# Mutating a minibinder against a dinitrogenase iron-molybdenum cofactor biosynthesis domain

The target is a dinitrogenase iron-molybdenum cofactor biosynthesis domain-containing protein from Bacteroidia.

Target sequence: MSNLKNQKKHHPMKVAITSSGKELTSLPDKRFGRCNCFVIYDTESDSVEVVDNPSRDYNEGAGPAAMQLIASKGAGKIITGHLGGKAASVAKQLGIEMTPLDDNQRSVEEVIQMIKQNS

Starting binder: SPPATPAEEAADEKFLKKMTLLPPFADAFVYYAENGTAPPEPPPGVSKEEYEKFKKKMARFFAIQKRRAEERAAQ

In silico complex, binder last:
Amino acid sequence: MSNLKNQKKHHPMKVAITSSGKELTSLPDKRFGRCNCFVIYDTESDSVEVVDNPSRDYNEGAGPAAMQLIASKGAGKIITGHLGGKAASVAKQLGIEMTPLDDNQRSVEEVIQMIKQNS
Amino acid sequence: SPPATPAEEAADEKFLKKMTLLPPFADAFVYYAENGTAPPEPPPGVSKEEYEKFKKKMARFFAIQKRRAEERAAQ
């Protein structure tokens, strides 16, 4: 039957990837709240924004602050190694999905290519 | 609640980004996410007037994010 038609292809989805450096050839950072920076990939425009992580300097509360930052950038998904409990609770309440990094040691740009192939 | 305009969203996001770099405001943000309401008293050293402004913008931010998440789930 048929009603799937309309798949507006677009619902824009922004994906936040925690990165160890500002270059797309950098490896992802396994930390969330204290990661070096975020790479925000926009699946609609196929573009990337590198966002500094000022909460990296906090000894406490860095995870929730980082979560607010990426939510304000419009991210609906996070790819990172680990979320602390408070950050995970905030992500759940904001409806932001988390996908853990795998062990393949892929660069940020390789992670982006995997996102593109799965869409 | 009515949807924020794009200008209101941008202004709220800029304000919240600045404020939540400070730990007491980051804690209040987490509290709101967990409880659906702001902590009843402002953090030490924060005026009542500044806290009311922060609470209003924070509540609007969560309302926007909830609506966006509902839209993603409906697609």

However plausible they look, all structures and binding effects here are computed, not measured.

## 1. Position 33

The model's output for isoleucine in place of the binder's Ala33 is severely impaired binding. Ala33, in helix 2, rests against the target's Val90 and Gln93, whereas the variant cannot be placed reliably. A branched side chain may be too large for this spot. The starting design remains the incumbent.

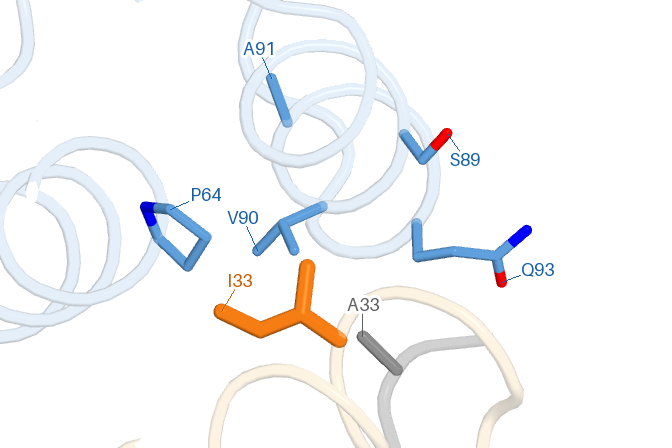
Isoleucine (orange) in place of Ala33 (gray) near the target's Val90 and Gln93 (blue), with the variant laid onto the earlier pose. Dashes in these pictures mark polar contacts in a single prediction; the text follows the consensus of the predictions, so the two can differ.

## 2. Position 21

Incorporating alanine in place of Leu21 is predicted to boost affinity greatly. Both versions of this loop residue touch the target's Tyr58, so the difference seems to lie elsewhere. Binder Pro23 now meets target Glu60, Glu34 meets target Ser89, and Arg68 hydrogen-bonds to the backbone of target Ala71. Binder Thr20 loses its hydrogen bond to target Gln68, and Arg72 leaves target His11.

The smaller side chain may let the binder settle differently. This variant becomes the incumbent.

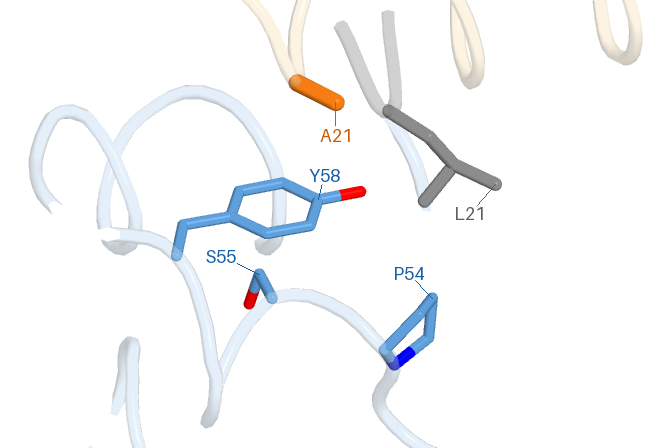
Alanine in place of Leu21, beside the target's Pro54, Ser55 and Tyr58.

## 3. Positions 61 and 62

Relative to the incumbent, a variant with leucine in place of both Phe61 and Phe62 is expected to bind far worse. In helix 3, Phe61 covers the target's Gln68, Ala71 and Ser72, while Phe62 lies against its Gln93 and Leu94. With the leucines, no trustworthy complex emerges. Hydrophobicity alone may not substitute for broad aromatic rings, though either mutation could be responsible. Both phenylalanines stay.

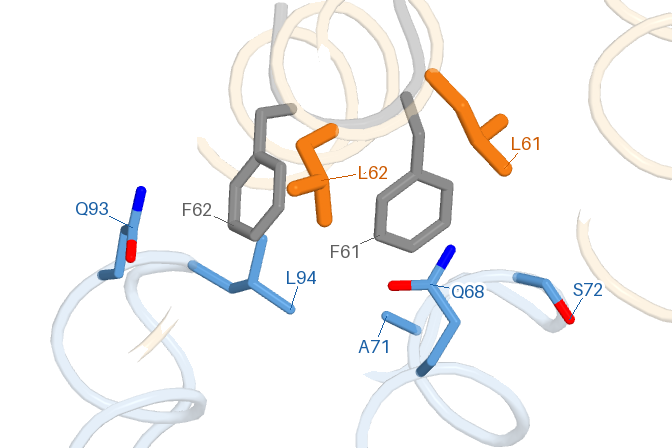
Leucines in place of Phe61 and Phe62, with the target's Gln68, Ala71, Ser72, Gln93 and Leu94.

## 4. Position 18

Introducing asparagine in place of Lys18 leaves predicted affinity about where it is. Neither side chain holds a lasting contact with the target from this helix 1 position, so the lysine's charge seems dispensable. Binder Thr20 regains its hydrogen bond to target Gln68 without evident benefit, and the incumbent stands.

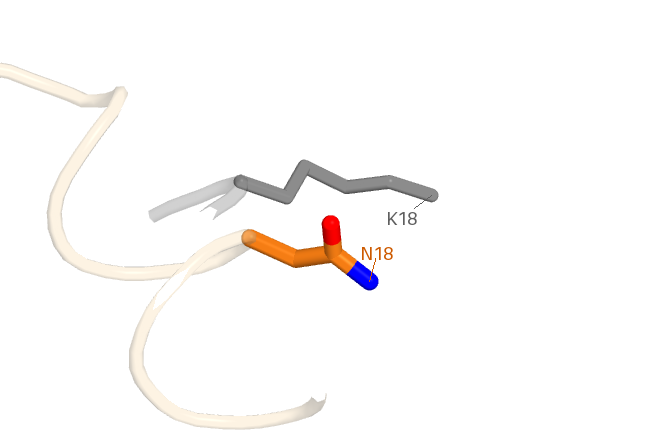
Asparagine in place of Lys18, with no target residue close enough to draw.

## 5. Position 13

Once glutamine in place of Glu13 is considered, binding is expected to stay roughly level. These similarly shaped helix 1 side chains both lean on the target's Ser72, suggesting that the contact needs no negative charge. Binder Arg68 loses its hydrogen bond to target Ala71 at no apparent cost. Glu13 is retained.

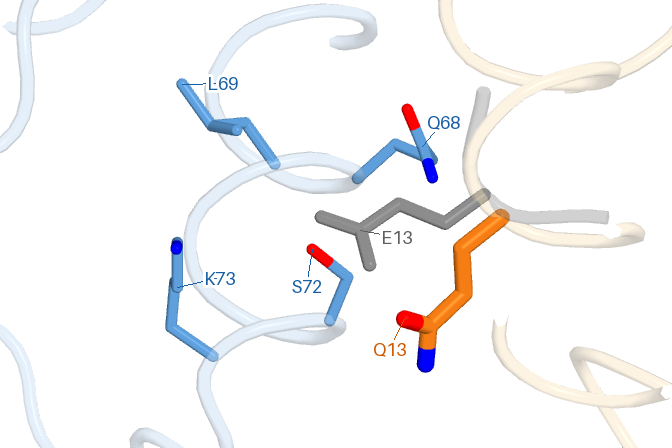
Glutamine in place of Glu13, near the target's Leu69, Ser72 and Lys73.

## 6. Positions 21 and 33

With serine in place of Ala21 and glutamine in place of Ala33, the modelled association deteriorates sharply. The alanines touch the target's Tyr58 and its Val90 and Gln93, respectively, but the variant has no dependable binding position. Crowding at 33 would fit the isoleucine result, although the polar serine could also contribute. Neither mutation is kept.

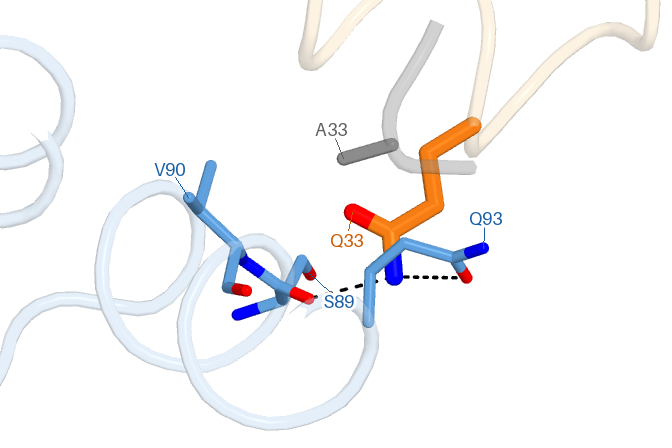
Glutamine in place of Ala33, with the target's Ser89, Val90 and Gln93.

## 7. Position 65

For leucine in place of Gln65, the model reports heavily impaired binding. From helix 3, Gln65 fits against the target's Ala71 and Leu94 and hydrogen-bonds to the Ala71 backbone. Leucine cannot make that bond, and the docking becomes uncertain. Despite its hydrophobic neighbours, this position appears to need a polar tip, so Gln65 stays.

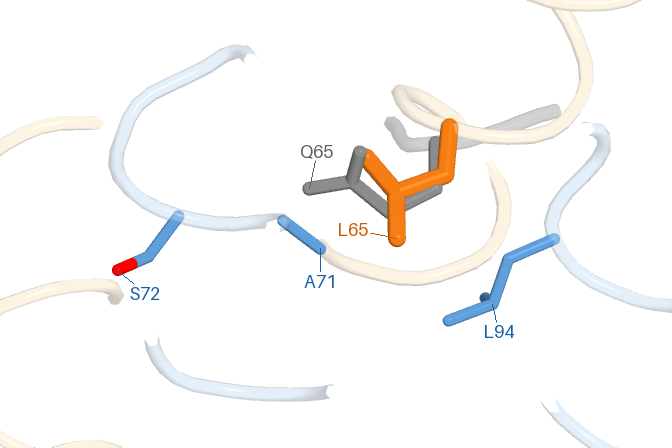
Leucine in place of Gln65, beside the target's Ala71, Ser72 and Leu94.

## 8. Position 13

Incorporating tryptophan in place of Glu13 is expected to reduce affinity. The ring keeps the contact with target Ser72 and also reaches Leu69, while binder Thr20 bonds to target Gln68 again. However, binder Ala21 leaves target Tyr58, and Arg68 loses its bond to target Ala71. The bulk may nudge the binder out of position, outweighing the added packing. The incumbent is unchanged.

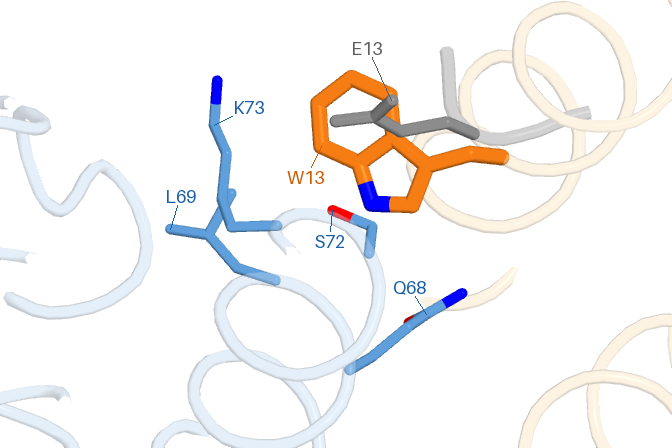
Tryptophan in place of Glu13, near the target's Gln68, Leu69, Ser72 and Lys73.

## 9. Positions 10 and 18

Compared with the incumbent, a binder with proline in place of Ala10 and asparagine in place of Lys18 is predicted to bind better. Neither helix 1 position touches the target consistently, before or after, yet the interface rearranges. Binder Leu16 takes over from Glu13 against target Ser72, and Leu22 reaches target Pro64 and Ala65. Binder Ala21 and Pro23 let go of target Tyr58 and Glu60.

Asn18 alone makes little difference, which points to the proline or the combination. Proline restricts the backbone and may reposition helix 1 and the following loop. Both mutations enter the incumbent.

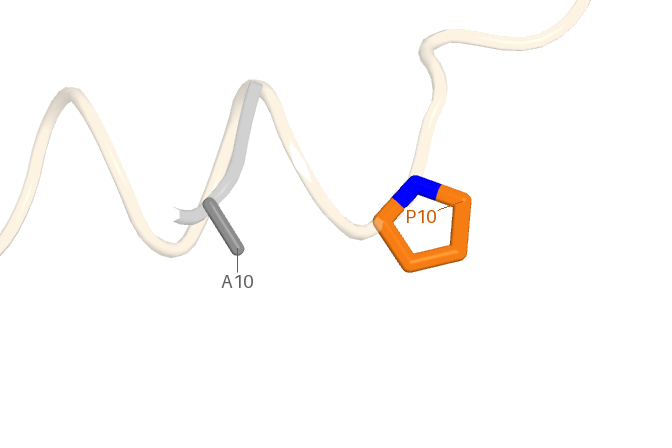
Proline in place of Ala10, with the old binder laid onto the new pose and no target residue near enough to show.

## 10. Positions 33 and 68

Introducing asparagine in place of both Ala33 and Arg68 greatly lowers predicted affinity. Ala33 sits against the target's Val90 and Gln93, and Arg68 reaches from helix 3 to bond with the target's Ala71 backbone. The variant finds no convincing fit. Asparagine could be too large at 33, too short at 68, or both, and neither mutation is carried forward.

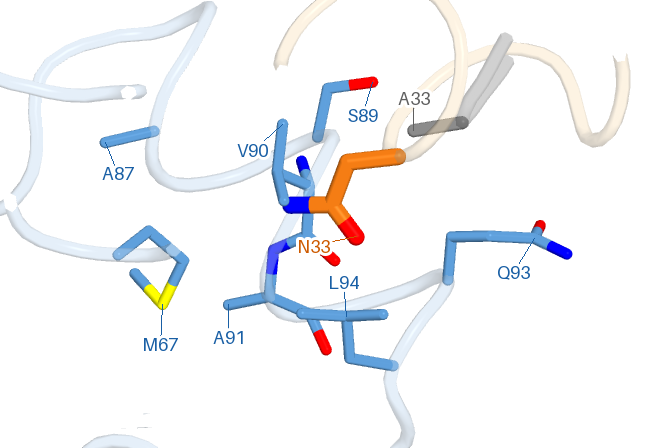
Asparagine in place of Ala33 near the target's Val90, Gln93 and Leu94, with the variant laid onto the earlier pose.

## 11. Position 21

Once leucine in place of Ala21 is considered, binding is expected to increase. The alanine only grazes the target's Tyr58 and Gln68. Leucine nestles against the target's Pro64, Ala65 and Gln68, and its backbone hydrogen-bonds to Gln68. Binder Leu22 gives up Pro64 and Ala65, while binder Pro23, Val30 and Gln75 gain contacts with target Glu60, Val90 and Pro12, respectively.

This reverses variant 2, but in a different setting: the starting leucine lay against Tyr58. With Pro10 and Asn18 present, the loop apparently directs it onto a better hydrophobic patch. This is the new incumbent.

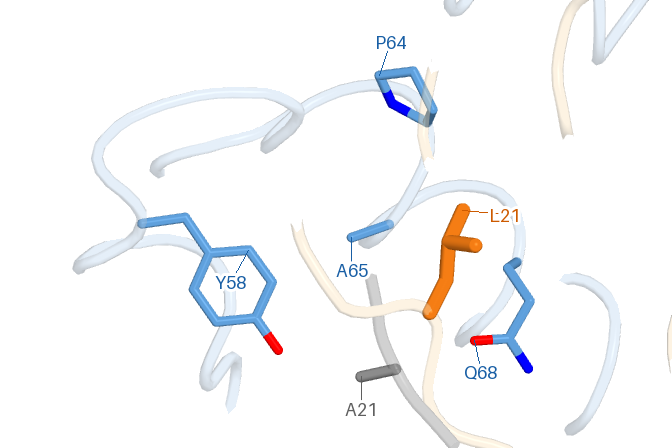
Leucine in place of Ala21, with the target's Tyr58, Pro64, Ala65 and Gln68.

## 12. Position 22

With tyrosine in place of Leu22, the modelled association seems to hold. Either loop side chain merely brushes the target's Tyr58, so the ring and hydroxyl appear to have little to engage. Leu22 stays.

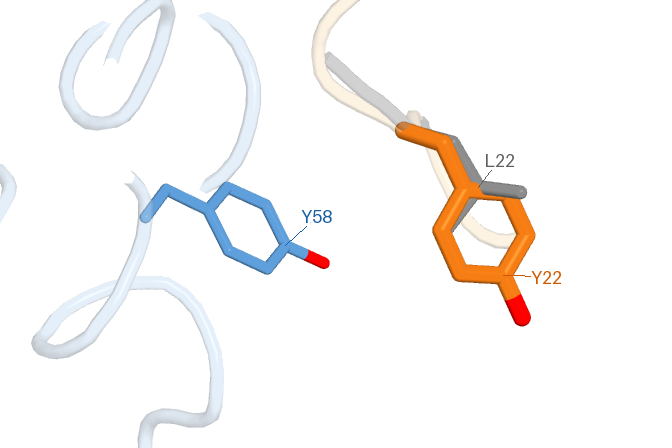
Tyrosine in place of Leu22, near the target's Tyr58.

## 13. Positions 29 and 72

The model's output for valine in place of Phe29 and tyrosine in place of Arg72 is much weaker binding. In helix 2, Phe29 spans the target's Gln68 and Val90, but valine reaches only Val90. In helix 3, Arg72 lies on the target's Gly76 and hydrogen-bonds to the backbone of its Leu94 and Gly95, whereas tyrosine simply rests on its Pro12.

Binder Arg68 also loses its bond to target Ser72, and other packing shifts. Both mutations remove plausible anchors, so the blame cannot be divided. The incumbent stands.

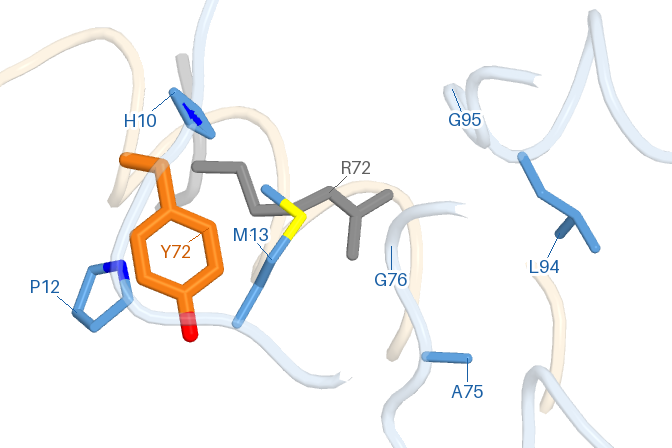
Tyrosine in place of Arg72, with the target's Pro12, Gly76, Leu94 and Gly95.

## 14. Positions 16 and 21

Incorporating threonine in place of Leu16 and glutamine in place of Leu21 is predicted to reduce affinity substantially. Thr16 still meets the target's Ser72, but Gln21 leaves the patch at target Pro64 and Ala65 and only skims Tyr58 and Gln68. The backbones of binder residues 19 and 21 both lose their bonds to target Gln68. That makes the polar glutamine the likelier cause, though it is not tested alone. Both leucines remain.

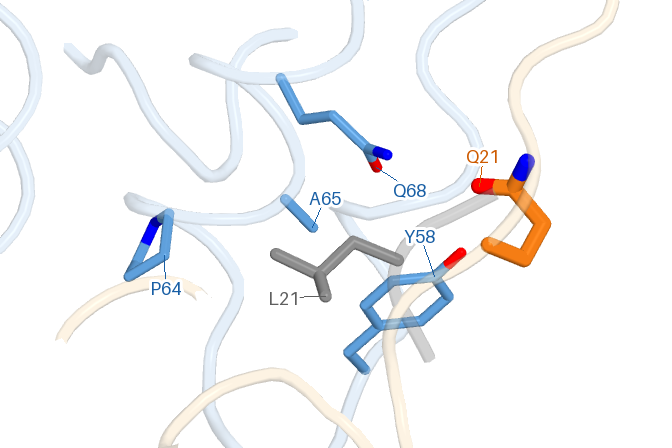
Glutamine in place of Leu21, with the target's Tyr58, Pro64, Ala65 and Gln68.

## 15. Position 21

Relative to the incumbent, the variant with lysine in place of Leu21 is predicted to bind far worse. Like glutamine, lysine makes only glancing contact with the target's Tyr58 and Gln68, forfeiting leucine's packing and backbone hydrogen bond. Binder Pro23 and Val30 also leave target Glu60 and Val90, though Phe62 gains target Gln93. This single mutation suggests that the patch suits a nonpolar side chain much better than a charged one. Leu21 stays.

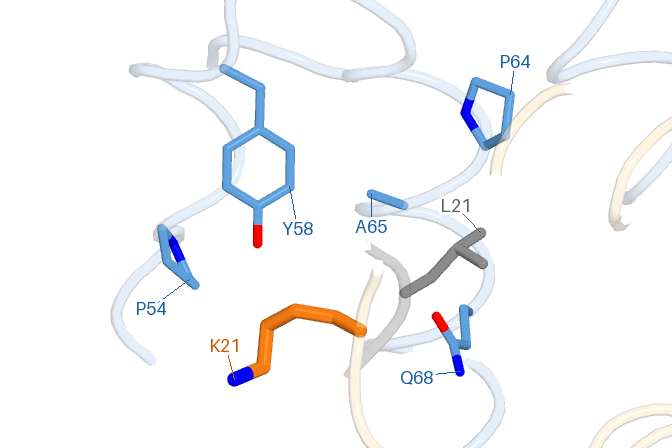
Lysine in place of Leu21, near the target's Tyr58, Pro64, Ala65 and Gln68.

## 16. Position 26

Introducing leucine in place of Ala26 lowers predicted affinity. Ala26, in helix 2, sits on the target's Pro64, while leucine extends to its Tyr58, Gly61 and Ala65. Binder Leu21 gains a backbone bond to target Tyr58 but loses Pro64 and Ala65, and binder Pro23 leaves target Glu60. The two leucines seem to compete for space, and Ala26 is retained.

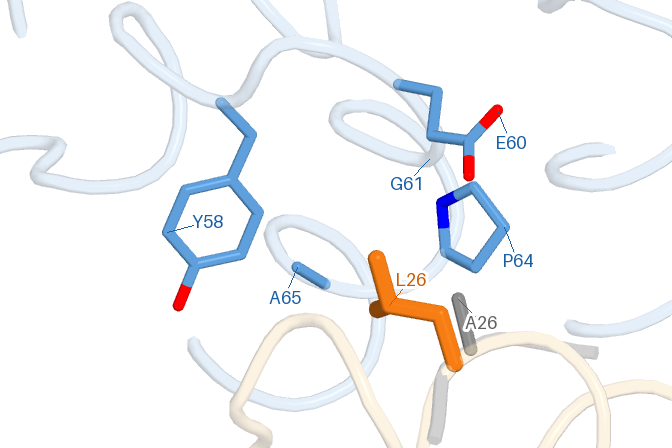
Leucine in place of Ala26, among the target's Tyr58, Gly61, Pro64 and Ala65.

## 17. Positions 16 and 68

Once asparagine in place of Leu16 and methionine in place of Arg68 are considered, binding is expected to decrease. Asn16 keeps touching the target's Ser72. Methionine rests on the target's Gly74 but cannot replace arginine's hydrogen bonds to the backbone of target Ala71 and Ser72. Binder Gln75 also leaves target Pro12. The missing bonds are a plausible cause, although Asn16 may contribute. Neither mutation is kept.

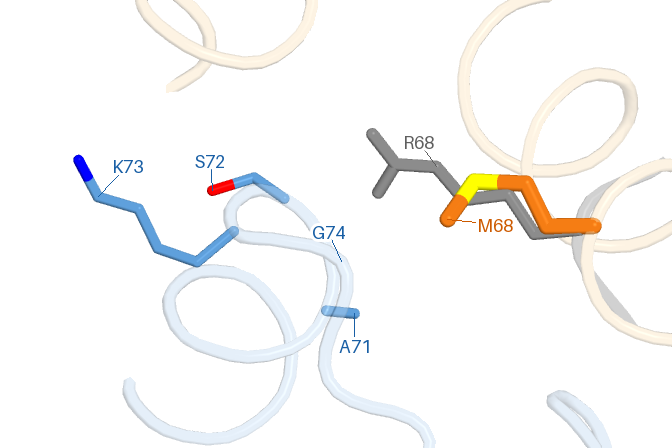
Methionine in place of Arg68, beside the target's Ala71, Ser72 and Gly74.

## What this target wants from a binder

Variant 11 is the best design overall, with a confidently modelled interface and far better predicted binding than the start.

Final binder: SPPATPAEEPADEKFLKNMTLLPPFADAFVYYAENGTAPPEPPPGVSKEEYEKFKKKMARFFAIQKRRAEERAAQ

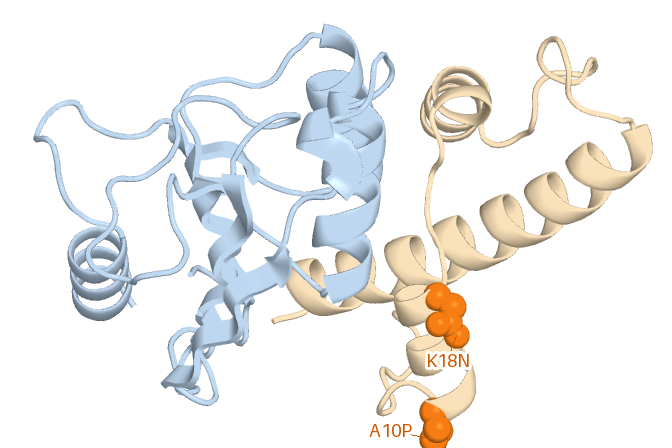
The final complex, with the target in pale blue, the binder in pale orange and side chains that differ from the start as orange spheres.

Only Pro10 and Asn18 differ from the start, and neither holds a steady target contact. Their benefit seems to come from how they position the rest of the binder.

In that setting, the predictions favor hydrophobic Leu21 against the target's Pro64 and Ala65, with the binder's loop backbone bonded to target Gln68. They favor small side chains at binder positions 26 and 33, facing target Pro64 and Val90. Aromatic Phe29, Phe61 and Phe62 cover the target surface around Gln68, Val90 and Leu94, though their support comes only from paired mutations.

Along helix 3, the predictions favor long hydrogen-bond donors that reach the target's backbone: Gln65, and less certainly Arg68 and Arg72. Binder Asp27 also forms a salt bridge with target Lys86, and Glu34 bonds to target Ser89, but neither is tested.

Binder positions 18 and 22 tolerate the mutations tried, as does 13 with glutamine. The mutations to avoid are those that add bulk at 13, 26 or 33, put a charged or probably any polar side chain at 21, or remove the polar tip at 65.